Reshaping a minibinder against an archaeal PadR domain

The surface covered by this binder was a stretch of helices rich in tyrosine and glycine, bordered by a polar strand and loop region. It belonged to a transcription regulator PadR N-terminal domain-containing protein from a Candidatus Bathyarchaeota archaeon.

Target sequence: MKIDRNSNLRVRVIKTFTDILVIKYLKNKPSSSGYQILRYLNETLSIPFSPGTIYNEVYTLERKGFIKSSGNQDCRYYSLTVQGEELLNETVGKKKEIQDIVAEILSK

Starting binder, 66 residues: SASAEKKRRLIREVKEAFEAYRRGEIETEAEYNRLFALFRRFLEIRPDLDDDERAEMAALLEDFRQ

This is the structural model for those sequences.
């Protein structure tokens, strides 16, 4: 059924950009907790990101230097770094290239 | 050693938190934030887990990611 397949495809495409979605959120809402990131993305995109998916992405982004954190063993708060802002700007600047890649994948 | 005991304690805490999540018992912002903090600490020690610890956590992590 097209509706079921569109929902699956939408989830796949959105989750391909989880790193950028986290970065965009933190640009607007610095010093946010993992719960706040999870809640926002789930509500905004109307798909259920699991906590594990979000936190693994957040951990990866932190290890790569795109976000930074502070806090204790009960809660951590995350903010975007200069490198994270640069990654966002670079990715947005590749919008046409990304569209072209998708068009090629979908070509006959 | 103190390091080994600290690792075992962290594994136990992570397991309890993931099991509580799977049972639907994580409800508040504070509880989710602690879950995230524990998961971060777990990922930091993951390269140091032995084969038995890895096998035990793999099943739990699969459930968590669903």
């Amino acid at each position: 059924m097209k509706i079921d397949r569109n929902s699956n495809l939408r989830v796949r495409v959105i989750k391909t950009f989880t790193d950028i979605l986290v970065i965009k959120y933190l640009k607007n809402k610095p010093s946010s907790s993992g719960y706040q990131i999870l809640r926002y993305l789930n509500e905004t995109l109307s798909i259920p990101f699991s906590p594990g998916t979000i936190y693994n992405e957040v951990y990866t982004l932190e290890r790569k230097g795109f976000i930074k954190s502070s806090g204790n063993q009960d809660c951590r708060y995350y903010s975007l770094t200069v490198q994270g802002e640069e990654l966002l700007n670079e990715t947005v600047g590749k919008k046409k290239e990304i569209q072209d890649i998708v068009a090629e994948i979908l070509s006959k | 050693s103190a390091s080994a005991e600290k690792k075992r304690r962290l594994i136990r805490e992570v397991k309890e938190a993931f099991e509580a999540y799977r049972r639907g018992e994580i409800e508040t912002e504070a509880e989710y934030n602690r879950l995230f903090a524990l998961f971060r600490r777990f990922l930091e020690i993951r390269p140091d887990l032995d084969d038995d610890e890895r096998a035990e956590m793999a099943a739990l992590l699969e459930d968590f990611r669903q």

The binder lay against the target mainly through its second helix, with some contact from the first and third. All structures and binding changes here came from computer predictions, not measurements. Each mutant was built on the running best and compared with it, and every substitution was in the binder.

1. R to N at position 34 left predicted affinity about the same. In helix 2, R34 had formed a salt bridge with target D74 and hydrogen bonds to the backbones of Q73 and D74. N34 held no lasting contact, which suggested that these exposed polar links contributed little overall. The starting design remained the running best.

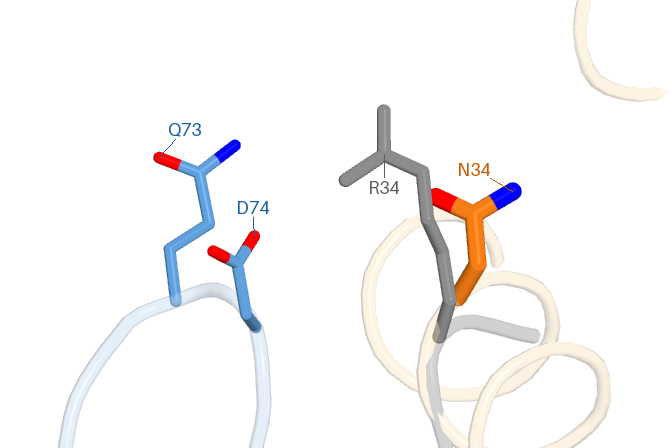
R to N at position 34 near target Q73 and D74, with the old side chain gray, the new one orange and target residues blue. Only one of the repeated predictions is pictured each time, with dashes for its possible hydrogen bonds; the text goes by what most predictions agree on, which may be fewer bonds.

2. With E to V at position 29, R to P at position 34 and L to I at position 43, computed binding went down sharply. The original residues had touched target Y35, Q73/D74 and Y59, respectively, but the mutant could not be placed reliably. Proline may have disrupted helix 2, although its effect was not isolated. All three were dropped.

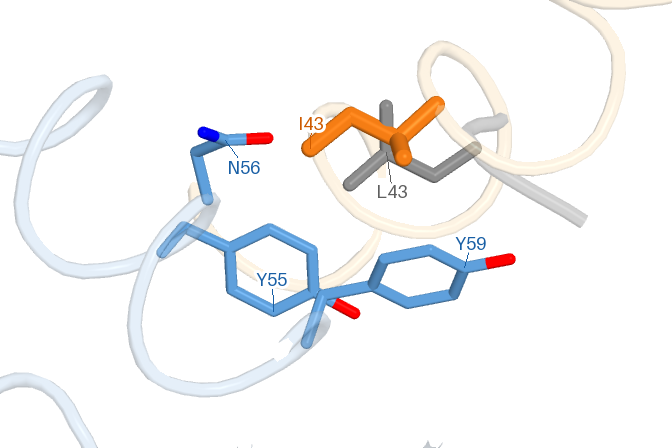
L to I at position 43, with target Y55, N56 and Y59.

3. Y to E at position 32 was predicted to be harmful and was not kept. The helix 2 tyrosine had rested against target Y35, L38 and P51. The mutant's placement was uncertain, but a charged carboxylate was probably a poor replacement for a ring on that hydrophobic patch.

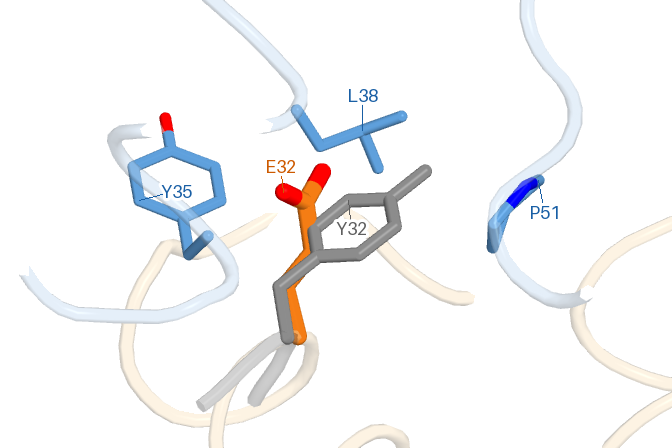
Y to E at position 32, with target Y35, L38 and P51.

4. The modelled interface improved with E to D at position 44 and R to F at position 65. D44 hydrogen-bonded to target Y59, which E44 had only leaned against. In helix 3, R65 had grazed the target, whereas F65 settled onto G52, T53 and N56 and made a backbone hydrogen bond with S50. Either substitution could have supplied the gain, and both entered the running best.

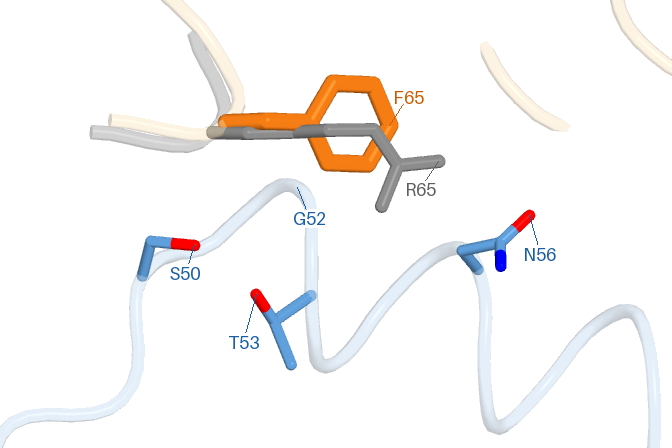
R to F at position 65, with target S50, G52, T53 and N56.

5. Predicted affinity was lower after R to Q at position 40 and F to S at position 65. Q40, in helix 2, replaced a salt bridge to target E62 with hydrogen bonds to E62 and R76. S65 made a backbone hydrogen bond with T53 but lost the ring's coverage of G52, T53 and N56. The new polar contacts apparently did not repay the losses, and the pair was discarded.

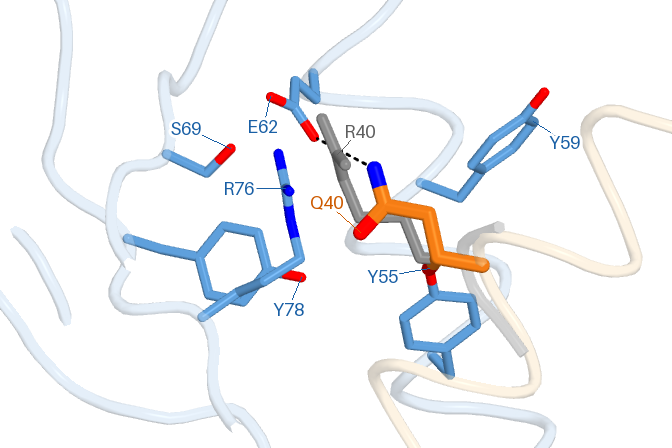
R to Q at position 40, with target Y55, Y59, E62, R76 and Y78.

6. The mutant with F to L at position 64 was predicted to bind better. F64, in helix 3, had lain against target P51, G52 and Y55. L64 instead made backbone hydrogen bonds with S50 and G52, while binder F65 lost its bond to S50. Leucine has no polar side chain, so it may have helped by letting the main chain sit differently. It was carried forward.

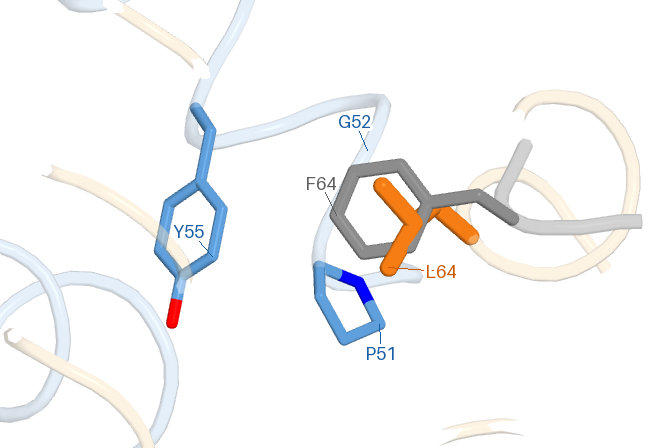
F to L at position 64, with target P51, G52 and Y55.

7. Computed binding went up with Y to F at position 32, F to W at position 36, L to D at position 43 and L to W at position 64. F32 covered target Y35, L38 and P51. W36 kept the old ring's contacts with Y55, V58 and Y78, reached G34 and I54, and hydrogen-bonded to Y78, something a phenylalanine side chain cannot do. D43 added a hydrogen bond to Y55, and W64 lay over P51 and G52 while retaining the G52 backbone bond. Credit could not be divided, and all four joined the running best.

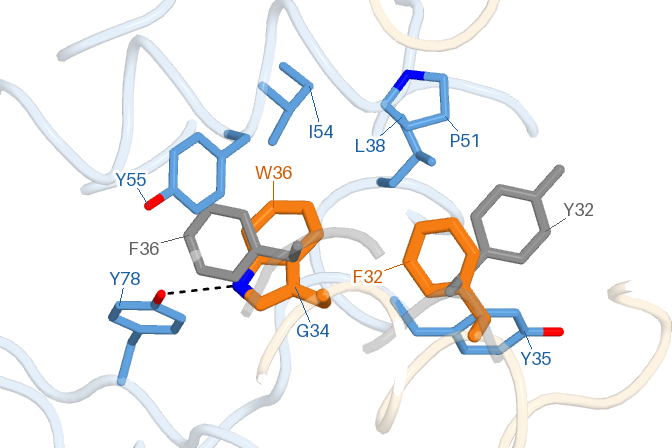
F to W at position 36 and Y to F at position 32, with target G34, Y35, L38, P51, I54, Y55 and Y78.

8. W to T at position 64 made predicted affinity much lower. Threonine kept none of tryptophan's steady contacts with target P51 and G52. The binder shifted, and its R34 came away from target D74. Since F, L and W had all engaged this spot, a sizeable hydrophobic side chain seemed necessary to seat helix 3. W64 stayed.

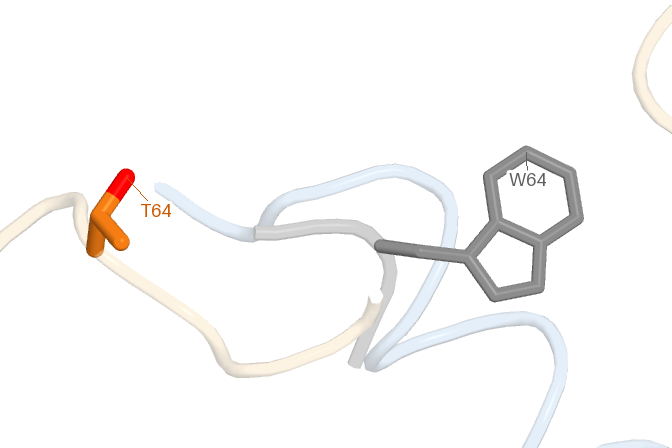
W to T at position 64, with the old binder overlaid on the new pose and no target residue near enough to draw.

9. Together, R to E at position 40 and F to L at position 65 were predicted to be harmless, though no gain. R40 had paired with target E62 while sitting near the like-charged R76, and E40 reversed that arrangement. Each charge thus met one attraction and one repulsion, plausibly an even trade. L65 only brushed target S50, G52 and T53. The running best was unchanged.

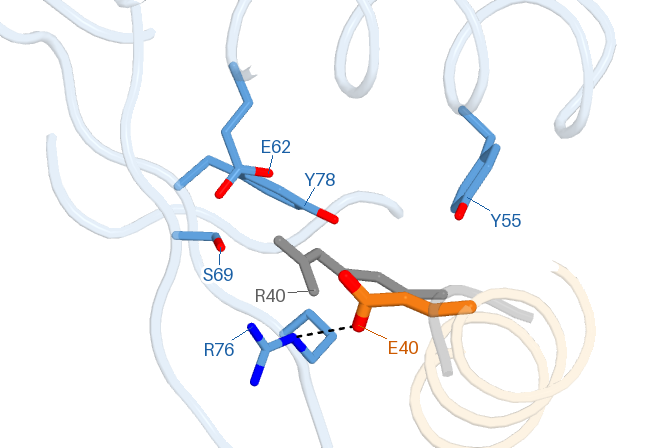
R to E at position 40, with target Y55, E62, R76 and Y78.

10. The modelled interface deteriorated with E to V at position 29 and R to N at position 34. V29 still touched target Y35, and N34 kept the backbone bond to D74 and added another hydrogen bond there. Binder A37 lost contact with target Q73, but the contacts offered little explanation. N34 had been neutral in the starting design, so suspicion fell tentatively on V29. Neither was kept.

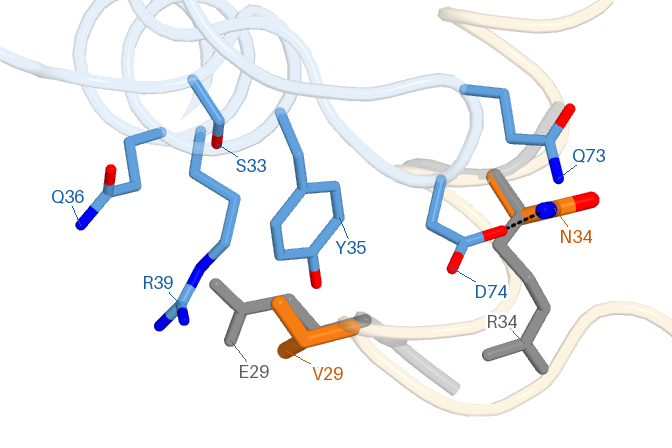
R to N at position 34 and E to V at position 29, with target S33, Y35, Q73 and D74.

11. A mutant carrying F to T at position 32 and W to L at position 64 was predicted to bind far worse and was set aside. T32 reached only target Y35, giving up L38 and P51, and L64 lost tryptophan's contacts with P51 and G52. Leucine had served well at 64 earlier, so the likelier problem was losing the ring at 32, or uncovering P51 from both sides at once.

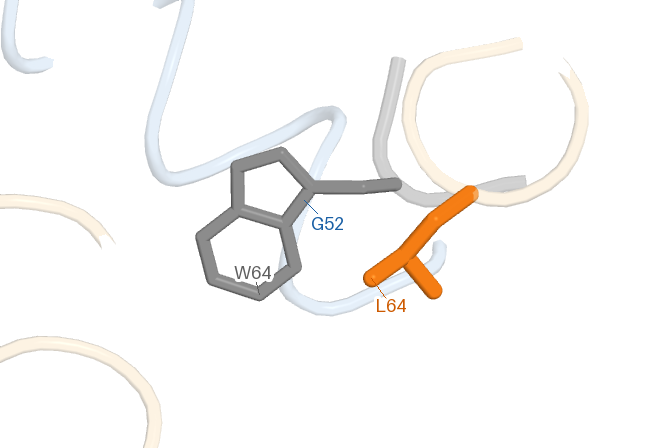
W to L at position 64 near target G52, with the old binder overlaid on the new pose.

12. Computed binding held steady after F to K at position 39. Like the phenylalanine, K39 rested on target Y55, and it added a backbone hydrogen bond with that residue. Lysine's long carbon chain could presumably stand in for the ring at this helix 2 position. F39 was retained.

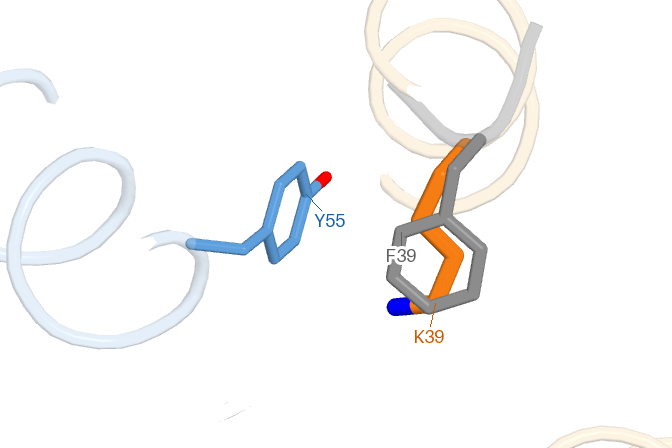
F to K at position 39, with target Y55.

13. E to Q at position 31 made no real difference to predicted affinity. Neither side chain had a persistent target contact, so removing this helix 2 charge probably went unnoticed at the interface. The running best kept E31.

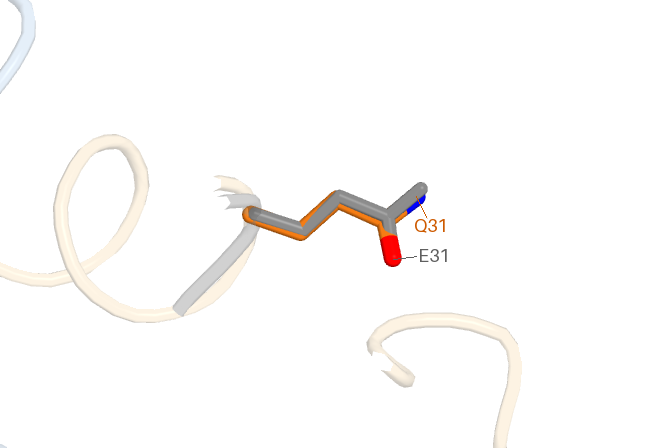
E to Q at position 31, with no target residue near enough to draw.

14. Combining W to Y at position 36, F to Y at position 39, R to H at position 40 and F to L at position 65 was predicted to be very harmful. Y36 hydrogen-bonded to the target P51 backbone but lost I54, V58 and Y78. H40 gave up the E62 salt bridge for a hydrogen bond to R76, Y39 stayed on Y55, and L65 made only glancing contact. The smaller ring at 36 was a plausible cause, though not a proven one. None was adopted.

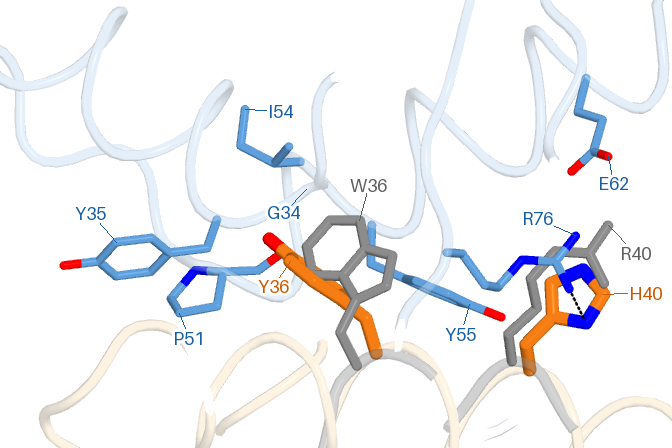
W to Y at position 36 and R to H at position 40, with target G34, P51, I54, Y55, E62 and R76.

15. With E to L at position 29 and R to H at position 34, computed binding went down, and both were dropped. L29 still met target Y35, and H34 hydrogen-bonded to D74. Nearby, however, binder F32 lost target L38 and P51, and binder W36 lost V58. The pair seemed to loosen the central aromatic packing.

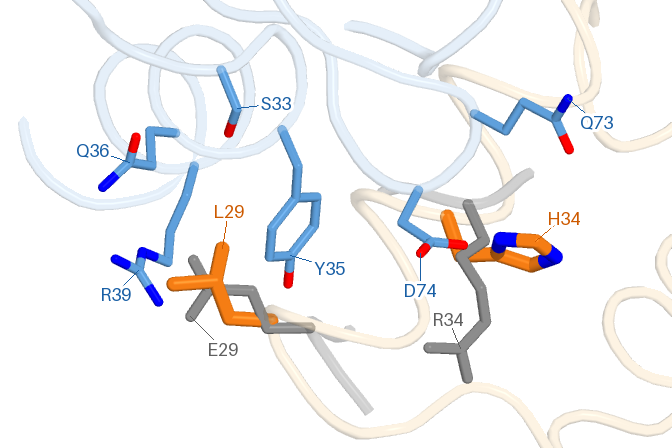
R to H at position 34 and E to L at position 29, with target S33, Y35, Q73 and D74.

16. The modelled interface deteriorated greatly with Y to L at position 21, A to S at position 37, R to Q at position 40 and Q to M at position 66. L21, in helix 1, lost a faint contact with target P51, while S37 and the terminal M66 touched what their predecessors had. Q40 lost the E62 salt bridge, and binder R34 and F65 lost their backbone bonds to the target. As in mutants 5 and 14, an uncharged residue at 40 accompanied a decline, but it was never tested alone. The running best stood.

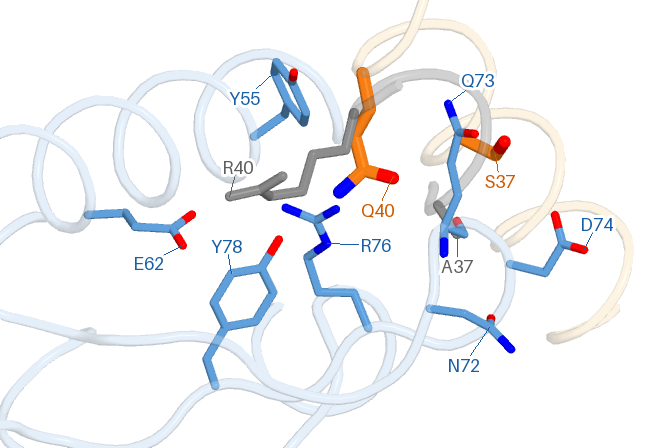
R to Q at position 40 and A to S at position 37, with target E62, N72, Q73, D74 and R76.

17. A to I at position 2, A to S at position 37 and R to L at position 46 were together predicted to be helpful. S37 kept alanine's contact with target Q73 and added a hydrogen bond to the N72 backbone, a bond it had not made in mutant 16. Positions 2 and 46 had no stable target contact before or after, though indirect effects were possible. All three were kept.

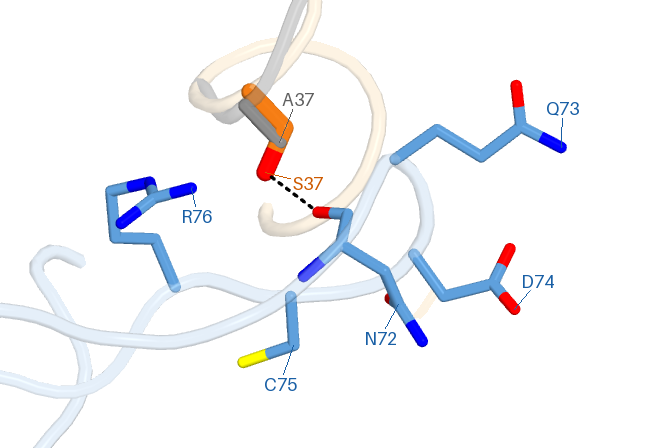
A to S at position 37, with target N72, Q73, D74, C75 and R76.

Mutant 17 was the best design overall, predicted to bind far better than the start and with a confidently modelled interface.

Final sequence: SISAEKKRRLIREVKEAFEAYRRGEIETEAEFNRLWSLFRRFDDILPDLDDDERAEMAALLEDWFQ

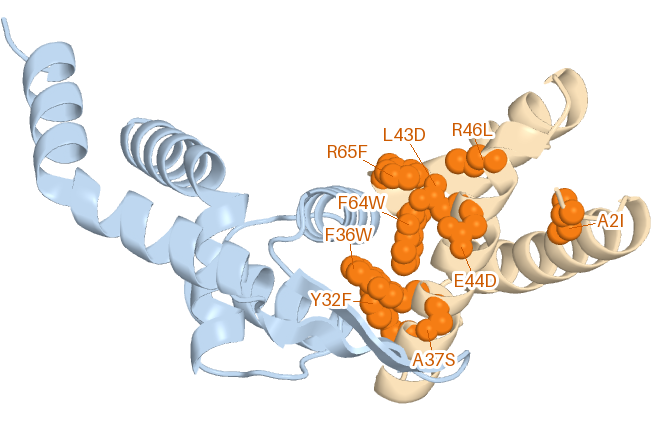
The final complex, with the target pale blue, the binder pale orange and side chains that differ from the start as orange spheres.

The predictions favored a binder that covered this target's hydrophobic surface with large side chains. That meant an aromatic ring at 32 over target Y35, L38 and P51, tryptophan at 36 among G34, I54, Y55, V58 and Y78, and a bulky hydrophobic residue at 64, ultimately tryptophan, beside P51 and G52. Phenylalanine at 65 extended that coverage, although leucine was tolerated in one pairing.

Around this core, the favored designs had a charged residue at 40 between target E62 and R76, aspartate at 43 bonding to Y55, and serine at 37 reaching the N72 backbone, all assessed only in combinations. Positions 31 and 39, and initially 34, accepted substitutions. The predictions argued against threonine at 64 and glutamate at 32, and less directly against threonine at 32, proline within helix 2, tyrosine at 36, uncharged residues at 40 and hydrophobic replacements for E29.